Mutational analysis of a nanobody designed against a bacterial acetyltransferase

The site on this bacterial acetyltransferase poses a mixed chemical problem. A β-strand offers backbone groups for hydrogen bonding, while a neighbouring helix and loops set small hydrophobic side chains among glutamines and arginines. A binder has to cover the nonpolar surface while finding partners for the polar groups it buries. All structures and binding outcomes described here are computed predictions, and none has been measured.

Target sequence: MPALGELRSLAWGGADDGARWAAVLPRSLTWVTAHDGARLVGFVNIAWDGGAHAFLLDTTVHPDWQRRGVGTQLVQAGIRATREHAGVEWLHVDFETHLTAFYAACGFTPTAAGLLRLHP

Starting nanobody (VHH): QVQLQESGGGLVQPGGSLRLSCAASGFTFGIIRSSWVRQAPGEGREWVSSIDHNTDTIYYADSVKGRFTIARDNVKNTLYLLMDSLKSDDTAVYYCARLTLRDNTIYISWGQGTQVTVSS

This is the structural model for those sequences.
Amino acid sequence: MPALGELRSLAWGGADDGARWAAVLPRSLTWVTAHDGARLVGFVNIAWDGGAHAFLLDTTVHPDWQRRGVGTQLVQAGIRATREHAGVEWLHVDFETHLTAFYAACGFTPTAAGLLRLHP
Amino acid sequence: QVQLQESGGGLVQPGGSLRLSCAASGFTFGIIRSSWVRQAPGEGREWVSSIDHNTDTIYYADSVKGRFTIARDNVKNTLYLLMDSLKSDDTAVYYCARLTLRDNTIYISWGQGTQVTVSS
């Protein structure tokens, strides 16, 4: 997952976190990537614990491809892939308020959510 | 292996019209989005219009709304851009792009471009 660490560093800043994804992805329900040729330009993760709820996390699009429909397609592909798992009843997403229209267009119904930072 | 070939560009006077075509050859299954993107000399790529193939929703950049029409022919696997009321600011190389989904991977494919020049 070196390419994923690079993509996330470019999109979000900070250190390359590629090694962490080797531990994360085997536990995920699934994930979706986007490529322009050999270049990884998009990613979304579907986290799951085997129950009725899954979480769409870590949507990442390379800055040069943002606002070109890649993010929407990643989310829609993630939704489609999650629906293939009969035991999952709900797909959740948390997002900053400026993304409300984006996720509503993907079919999510807004609801209250909480976020607690565990290690300030 | 998908190949995209644009055609229909050319020299046109302000106020004129052109129809661009983008024919696909080879095979891609699972087309999820088709787009037109343009690049003026010395500028970055500017998104023009898209069709979301899952929802049939059509999007236009504000700069072309009311003047350009995107359309597709699924039998011929061809994307069109009908351009009316052309302005000098529309001078650019026009590219088609296609997003396809296979095995939870989105692939972005580009054509080689067709030149549109709007000049008196």

Residues are numbered sequentially along each chain, not by an antibody scheme. In the starting model, binder residues 104 to 108 in CDR3 run alongside the target strand, while CDR1 and CDR2 meet the helix at target Gln73. Each step mutates the current lead, which is initially this design.

1. Ile106→Gln and Tyr107→Arg are made together in CDR3. Binder Ile106 rests against target Val32, Ala34, Gln73 and Leu74 and shares backbone hydrogen bonds with target Thr33 and His35, while binder Tyr107 only grazes that histidine. The variant is predicted to bind far more weakly. It has no reliable bound model; a polar amide in a largely nonpolar recess is a plausible cause, although the arginine may contribute.

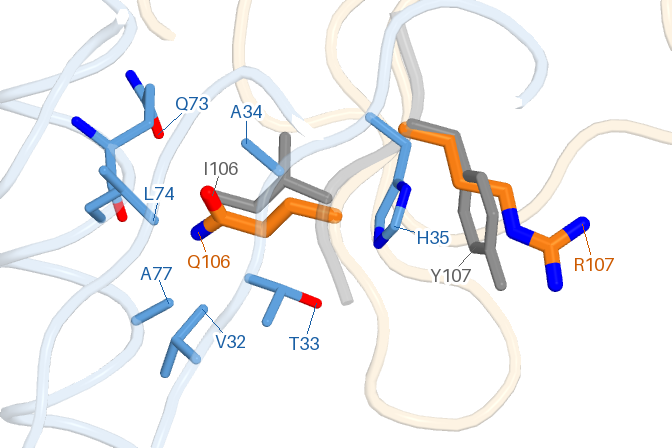
Ile106→Gln and Tyr107→Arg overlaid on the lead's pose, with old side chains in gray, new ones in orange and target residues, including Val32, Ala34, His35 and Leu74, in blue. Throughout, dashed lines are the polar contacts of just the one model drawn; the text goes by what most predictions agree on, which may be fewer bonds.

2. Thr105→Leu replaces a CDR3 residue that hydrogen-bonds to target Thr33 and lies against target His35. The modelled interaction gets much weaker. No dependable placement emerges, possibly because leucine lacks either threonine's hydroxyl or its β-branching, which favours an extended backbone.

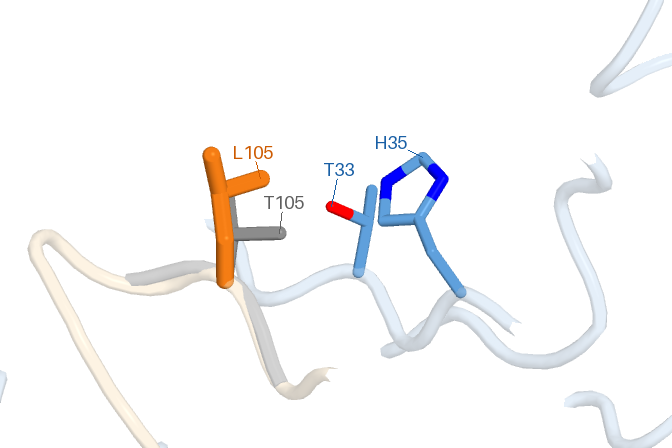
Thr105→Leu beside target Thr33 and His35.

3. Asn54→Ser shortens a CDR2 side chain in marginal contact with target Gln73 and Arg80. Predicted binding is essentially unchanged, and the mutation is not kept. The serine brushes target Gln76, and a hydrogen bond from the backbone of binder Arg45 to target Arg68 disappears. Position 54 seems to contribute little in this design.

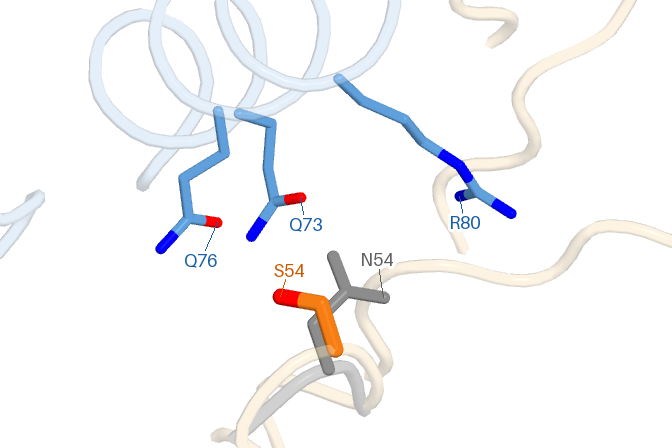
Asn54→Ser with target Gln73, Gln76 and Arg80.

4. Ile108→Ser alters a CDR3 residue that pairs with the backbone of target His35 and leans on target His35 and Asp36. This variant underperforms badly in silico. Its binding geometry is uncertain, but a small polar side chain probably gives up both packing and strand preference.

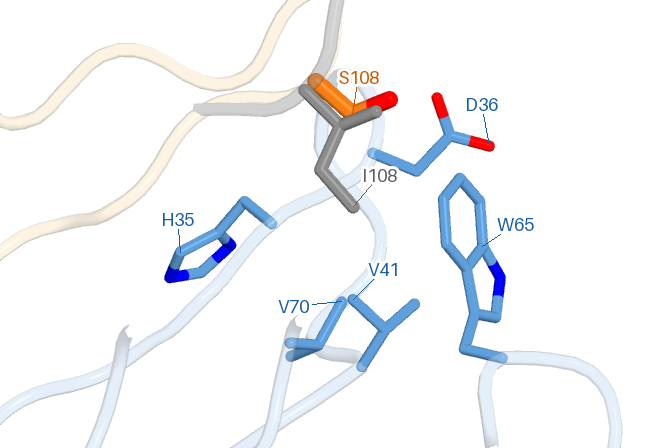
Ile108→Ser among target His35, Asp36, Val41, Trp65 and Val70.

5. Asn104→Tyr is combined with Ile106→Pro. Binder Asn104 hydrogen-bonds to target Thr30 and to the backbone of target Trp31 and Thr33, while binder Ile106 bridges strand and helix. The pair is expected to hurt severely, and no credible complex results. Proline has no backbone NH to donate to a neighbouring strand, and tyrosine may not reproduce the asparagine's bonds, so either could be responsible.

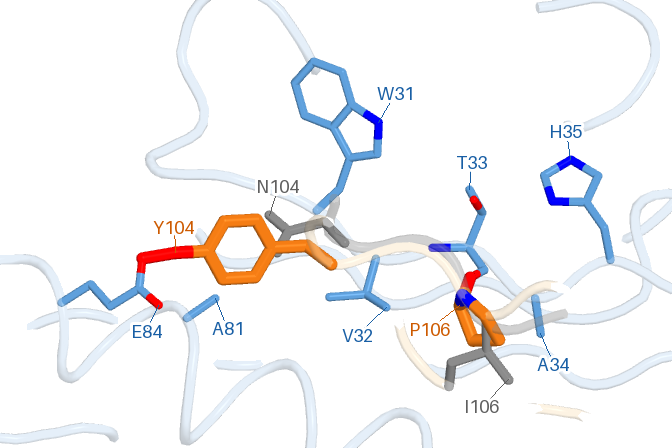
Asn104→Tyr and Ile106→Pro along target Trp31 to His35, with target Ala81 and Glu84.

6. Ile106→His changes only the side chain lodged among target Val32, Ala34, Gln73 and Leu74. Much weaker binding is predicted. The nanobody cannot be placed with confidence, which suggests that a flat, polar ring suits this mostly aliphatic recess poorly.

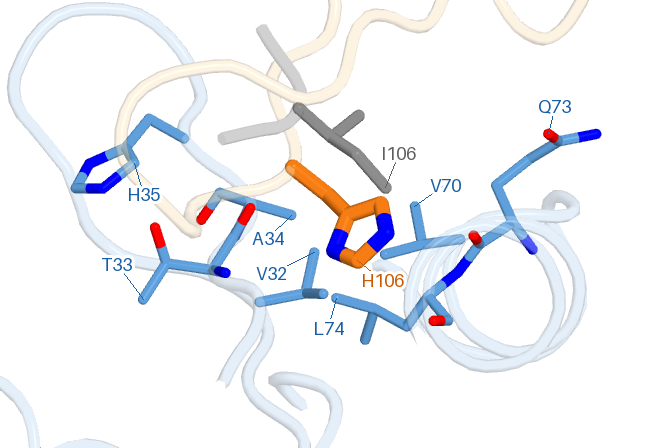
Ile106→His overlaid on the lead's pose, near target Val32, Ala34, Gln73 and Leu74.

7. Ile32→Tyr introduces an aromatic ring in CDR1, where the isoleucine sits against target Gln73. The modelled interaction weakens sharply. There are no trustworthy new contacts to inspect, but the ring may crowd the helix or reshape the binder loop.

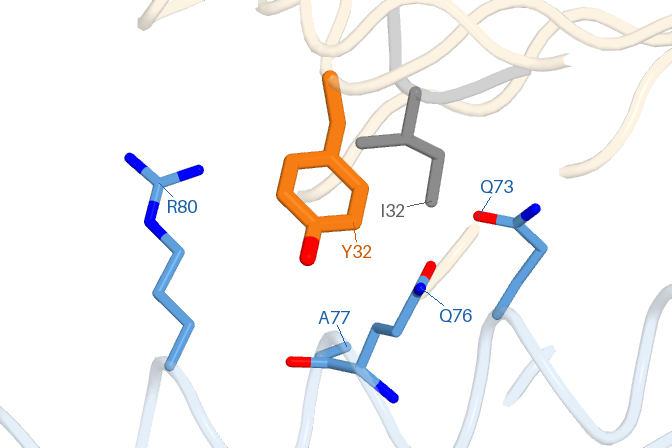
Ile32→Tyr facing target Gln73, Gln76, Ala77 and Arg80.

8. Ile32→Pro puts a cyclic residue at the same contact with target Gln73. In silico, it underperforms by a wide margin and has no well-defined bound position. Because proline is small, excess bulk cannot explain both results here; the loop may depend on isoleucine's particular shape and backbone preference.

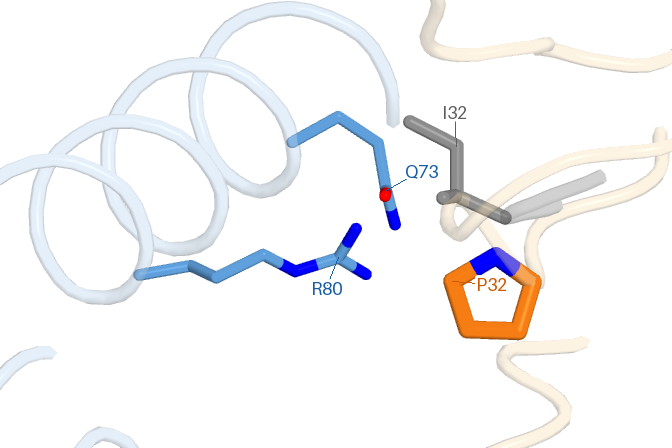
Ile32→Pro with target Gln73 and Arg80.

9. Ile32→Leu and Ile106→Leu place an isomer at both the CDR1 contact with target Gln73 and the CDR3 contact between strand and helix. The double mutant is predicted to bind much more weakly, with no reliable docked arrangement. Hydrophobicity hardly changes, so the position of the side-chain branch probably matters at one site or both.

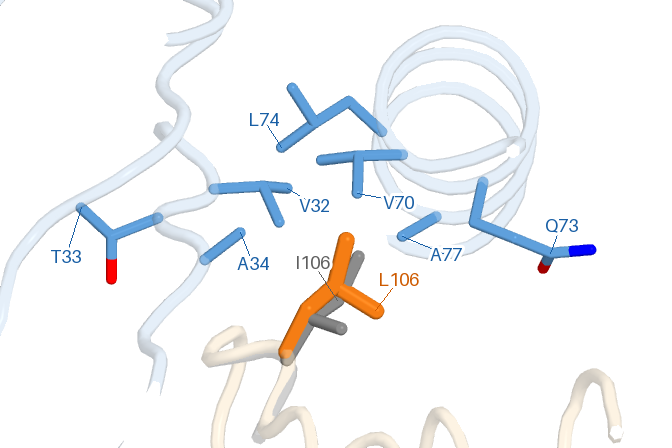
Ile106→Leu among target Val32, Ala34, Val70, Gln73 and Leu74.

10. Thr105→Ile and Tyr107→Leu flank binder Ile106. The threonine bonds to target Thr33 and contacts target His35, which the tyrosine scarcely reaches. The variant outperforms the starting design in silico and becomes the current lead. Binder Ile105 only skims target Thr33 and His35, whereas binder Leu107 settles against the histidine. The threonine's hydrogen bond is thus dispensable in this combination, and the contrast with step 2 hints that β-branching matters more. This step alone cannot apportion the gain.

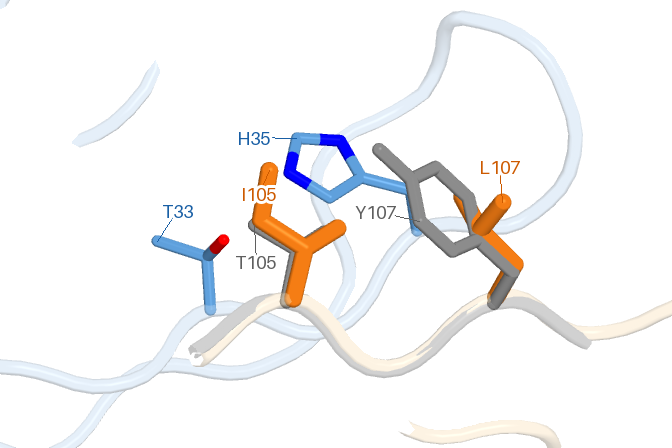
Thr105→Ile and Tyr107→Leu beside target Thr33 and His35.

11. Leu99→Met changes a CDR3 residue lying against target Gln73. The modelled interaction gets stronger, and the mutation is carried forward. The methionine contacts target Val70, probably because its longer, flexible chain reaches nonpolar surface that leucine does not.

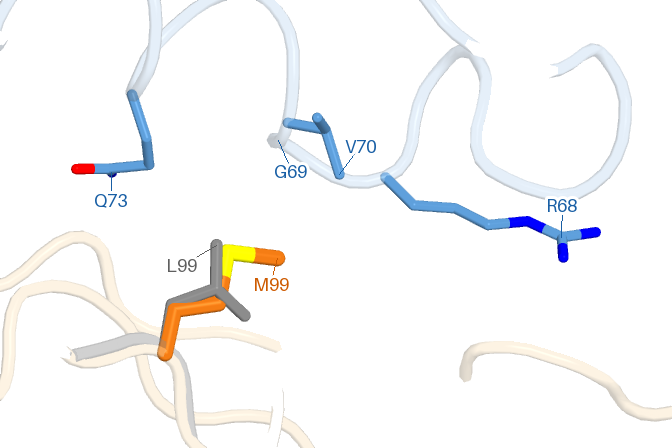
Leu99→Met near target Arg68, Gly69, Val70 and Gln73.

12. Ile106→Trp and Leu107→Thr replace, respectively, the occupant of the recess and the residue resting on target His35. Together they are expected to hurt greatly. No convincing bound structure is obtained. The indole is probably too large for the space, though an effect of the threonine cannot be excluded.

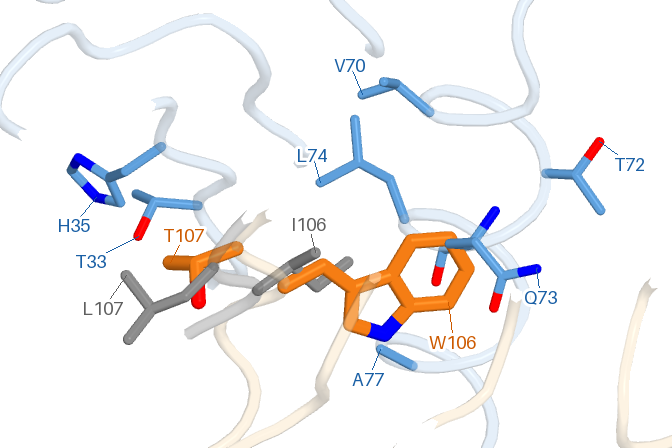
Ile106→Trp and Leu107→Thr overlaid on the lead's pose, near target Thr33, His35, Gln73 and Leu74.

13. Ile106→Thr places a smaller β-branched residue at the contact with target Val32, Ala34, Gln73 and Leu74. Predicted binding is far weaker, and the complex is poorly defined. Branching alone appears insufficient at this position, which probably also needs isoleucine's nonpolar volume.

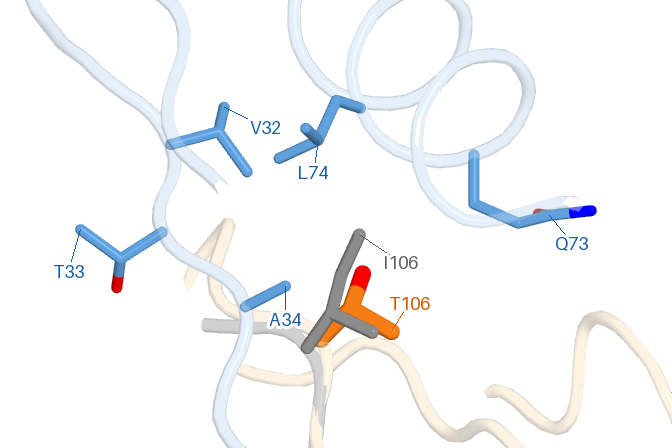
Ile106→Thr overlaid on the lead's pose, with target Val32, Thr33, Ala34, Gln73 and Leu74.

14. Asn104→Pro alters a residue that, in the current lead, hydrogen-bonds to target Thr30, touches target Val32 and pairs with the backbone of target Thr33. The variant underperforms heavily in silico. Its contacts cannot be assigned, but proline lacks both the side-chain amide and the backbone NH, and may well disrupt this end of the strand pairing.

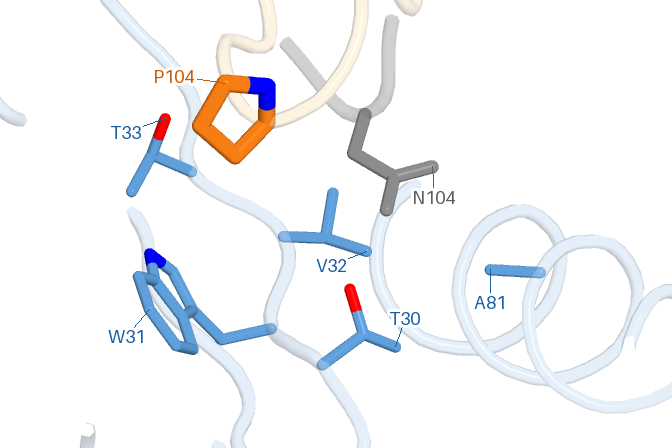
Asn104→Pro overlaid on the lead's pose, beside target Thr30 to Thr33 and Ala81.

15. Arg33→Gln removes a positive charge from CDR1, where the arginine hydrogen-bonds to the backbone of target Arg68 and lies over target Gly69 and Gln73. The variant is predicted to bind more tightly and becomes the current lead. The glutamine keeps the bond to target Arg68 and now hydrogen-bonds to target Gln73 as well as resting on it. Nearby, the backbone of binder Ile32 gains a bond to target Gln73, and binder Asn54 comes against target Gln76. A shorter, neutral side chain may let both loops fit the helix more closely.

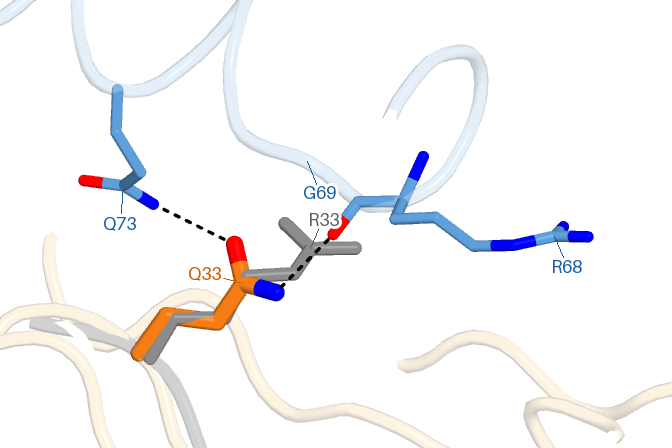
Arg33→Gln with target Arg68, Gly69 and Gln73.

16. Asn54→Asp puts a negative charge on a residue that now hydrogen-bonds to target Gln73, Gln76 and Arg80. The modelled interaction gets weaker, so asparagine stays. The aspartate forms a salt bridge with target Arg80, and binder Asn104 gains a bond to the backbone of target Trp31. However, position 54 loses its bonds to the glutamines, and binder Ile32 and Gln33 lose their hydrogen bonds to the target. A carboxylate cannot donate as an amide does, and the ion pair apparently fails to make up for the disturbed network.

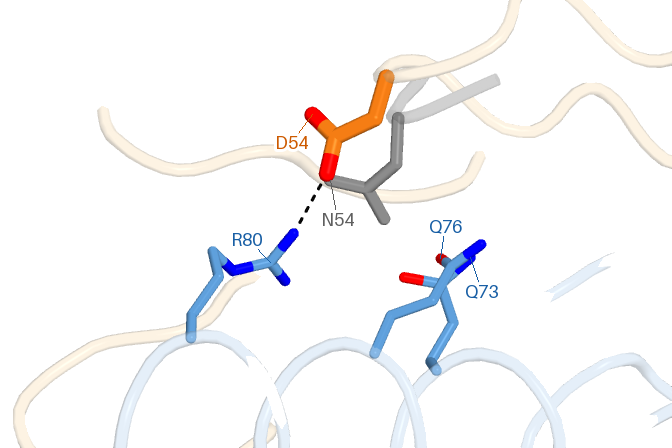
Asn54→Asp facing target Gln73, Gln76 and Arg80.

17. Ile106→Pro is made on its own, at the residue that fills the recess and pairs with target Thr33 and His35. It is expected to hurt substantially. No reliable complex emerges, consistent with the loss of a backbone donor and of side-chain packing. In this background, the proline needs no accompanying change at position 104 to have that effect.

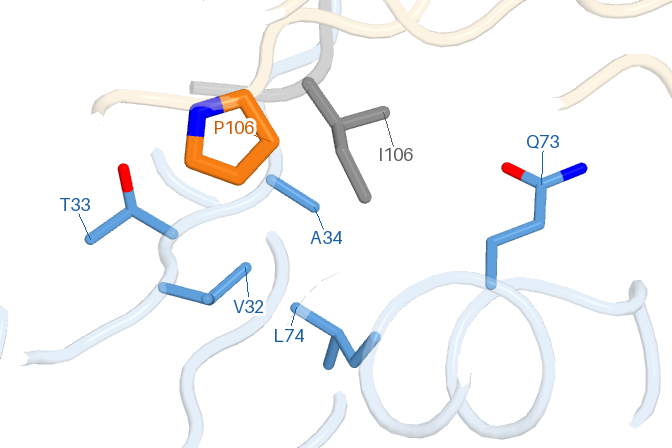
Ile106→Pro near target Val32, Thr33, Ala34, Gln73 and Leu74.

18. Ile106→Met offers an unbranched, nonpolar side chain where isoleucine meets target Val32, Ala34, Gln73 and Leu74. The variant is predicted to bind more weakly and is dropped, although the loss is smaller than with the other replacements here. Methionine preserves the backbone pairing and most of the packing but misses target Val32. Binder Asn104 gains a bond to the backbone of target Trp31, while binder Asn54 and Trp110 lose their packing against target Gln76 and Trp65, respectively. A flexible chain seems to fit the recess without matching its shape as well.

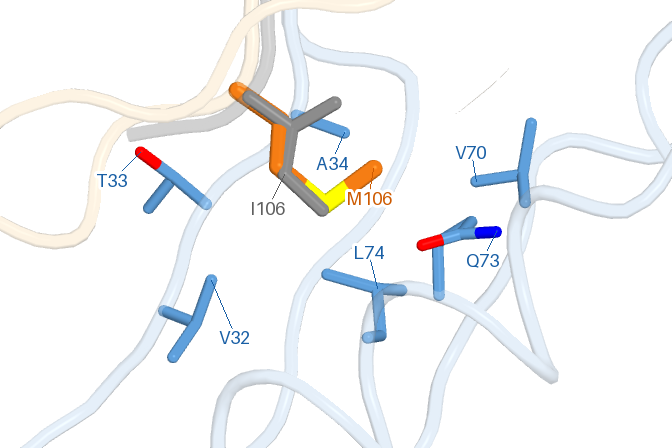
Ile106→Met among target Val32, Ala34, Val70, Gln73 and Leu74.

19. Leu107→Tyr restores the original residue where leucine lies against target His35. The variant performs about the same in silico, and leucine is retained. The tyrosine makes only glancing contact with the histidine, so close packing here seems to matter little. This points to binder Ile105 as the likelier source of the gain in step 10, although the background has since changed.

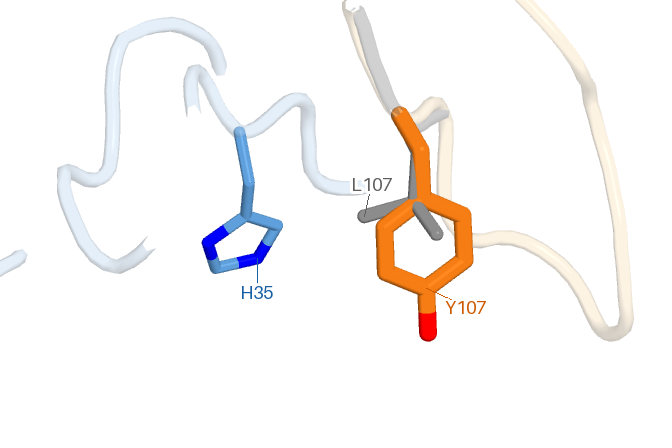
Leu107→Tyr beside target His35.

The best design overall is the lead from step 15, which carries Arg33→Gln, Leu99→Met, Thr105→Ile and Tyr107→Leu. It is predicted to bind far more tightly than the starting nanobody, and its interface is modelled with confidence.

Final sequence: QVQLQESGGGLVQPGGSLRLSCAASGFTFGIIQSSWVRQAPGEGREWVSSIDHNTDTIYYADSVKGRFTIARDNVKNTLYLLMDSLKSDDTAVYYCARMTLRDNIILISWGQGTQVTVSS

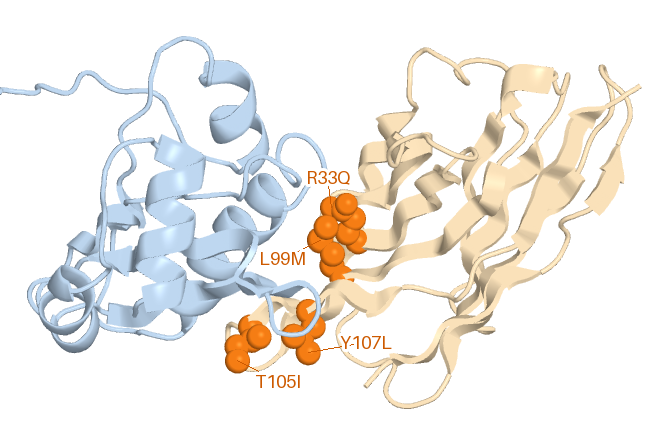
The whole final complex, with the target in pale blue, the binder in pale orange and the side chains that differ from the start as orange spheres.

The predictions favour a binder whose CDR3 pairs with the target strand at Thr33 and His35, using the backbone of binder residues 104, 106 and 108. Isoleucine is preferred at 106, where it fills the space between strand and helix; polar, aromatic and even unbranched nonpolar replacements fare worse. Around it, the models favour asparagine at 104, a β-branched residue rather than leucine at 105, and isoleucine over serine at 108, while 107 accepts leucine or tyrosine. Proline is disfavoured at both 104 and 106. Binder Met99 and Leu101 extend the nonpolar contact to target Val70 and Ala77, and framework Trp47 and Trp110 cover target Trp65, although of these only position 99 is varied.

Along the helix, the predictions favour neutral amides that can both donate and accept hydrogen bonds. Binder Gln33 and Asn54, together with the unchanged Asp52, converge on target Gln73, and binder Ile32 sits against it. The changes to avoid here are tyrosine or proline at binder position 32, and an aspartate at 54 that gains a salt bridge at the expense of the surrounding hydrogen bonds.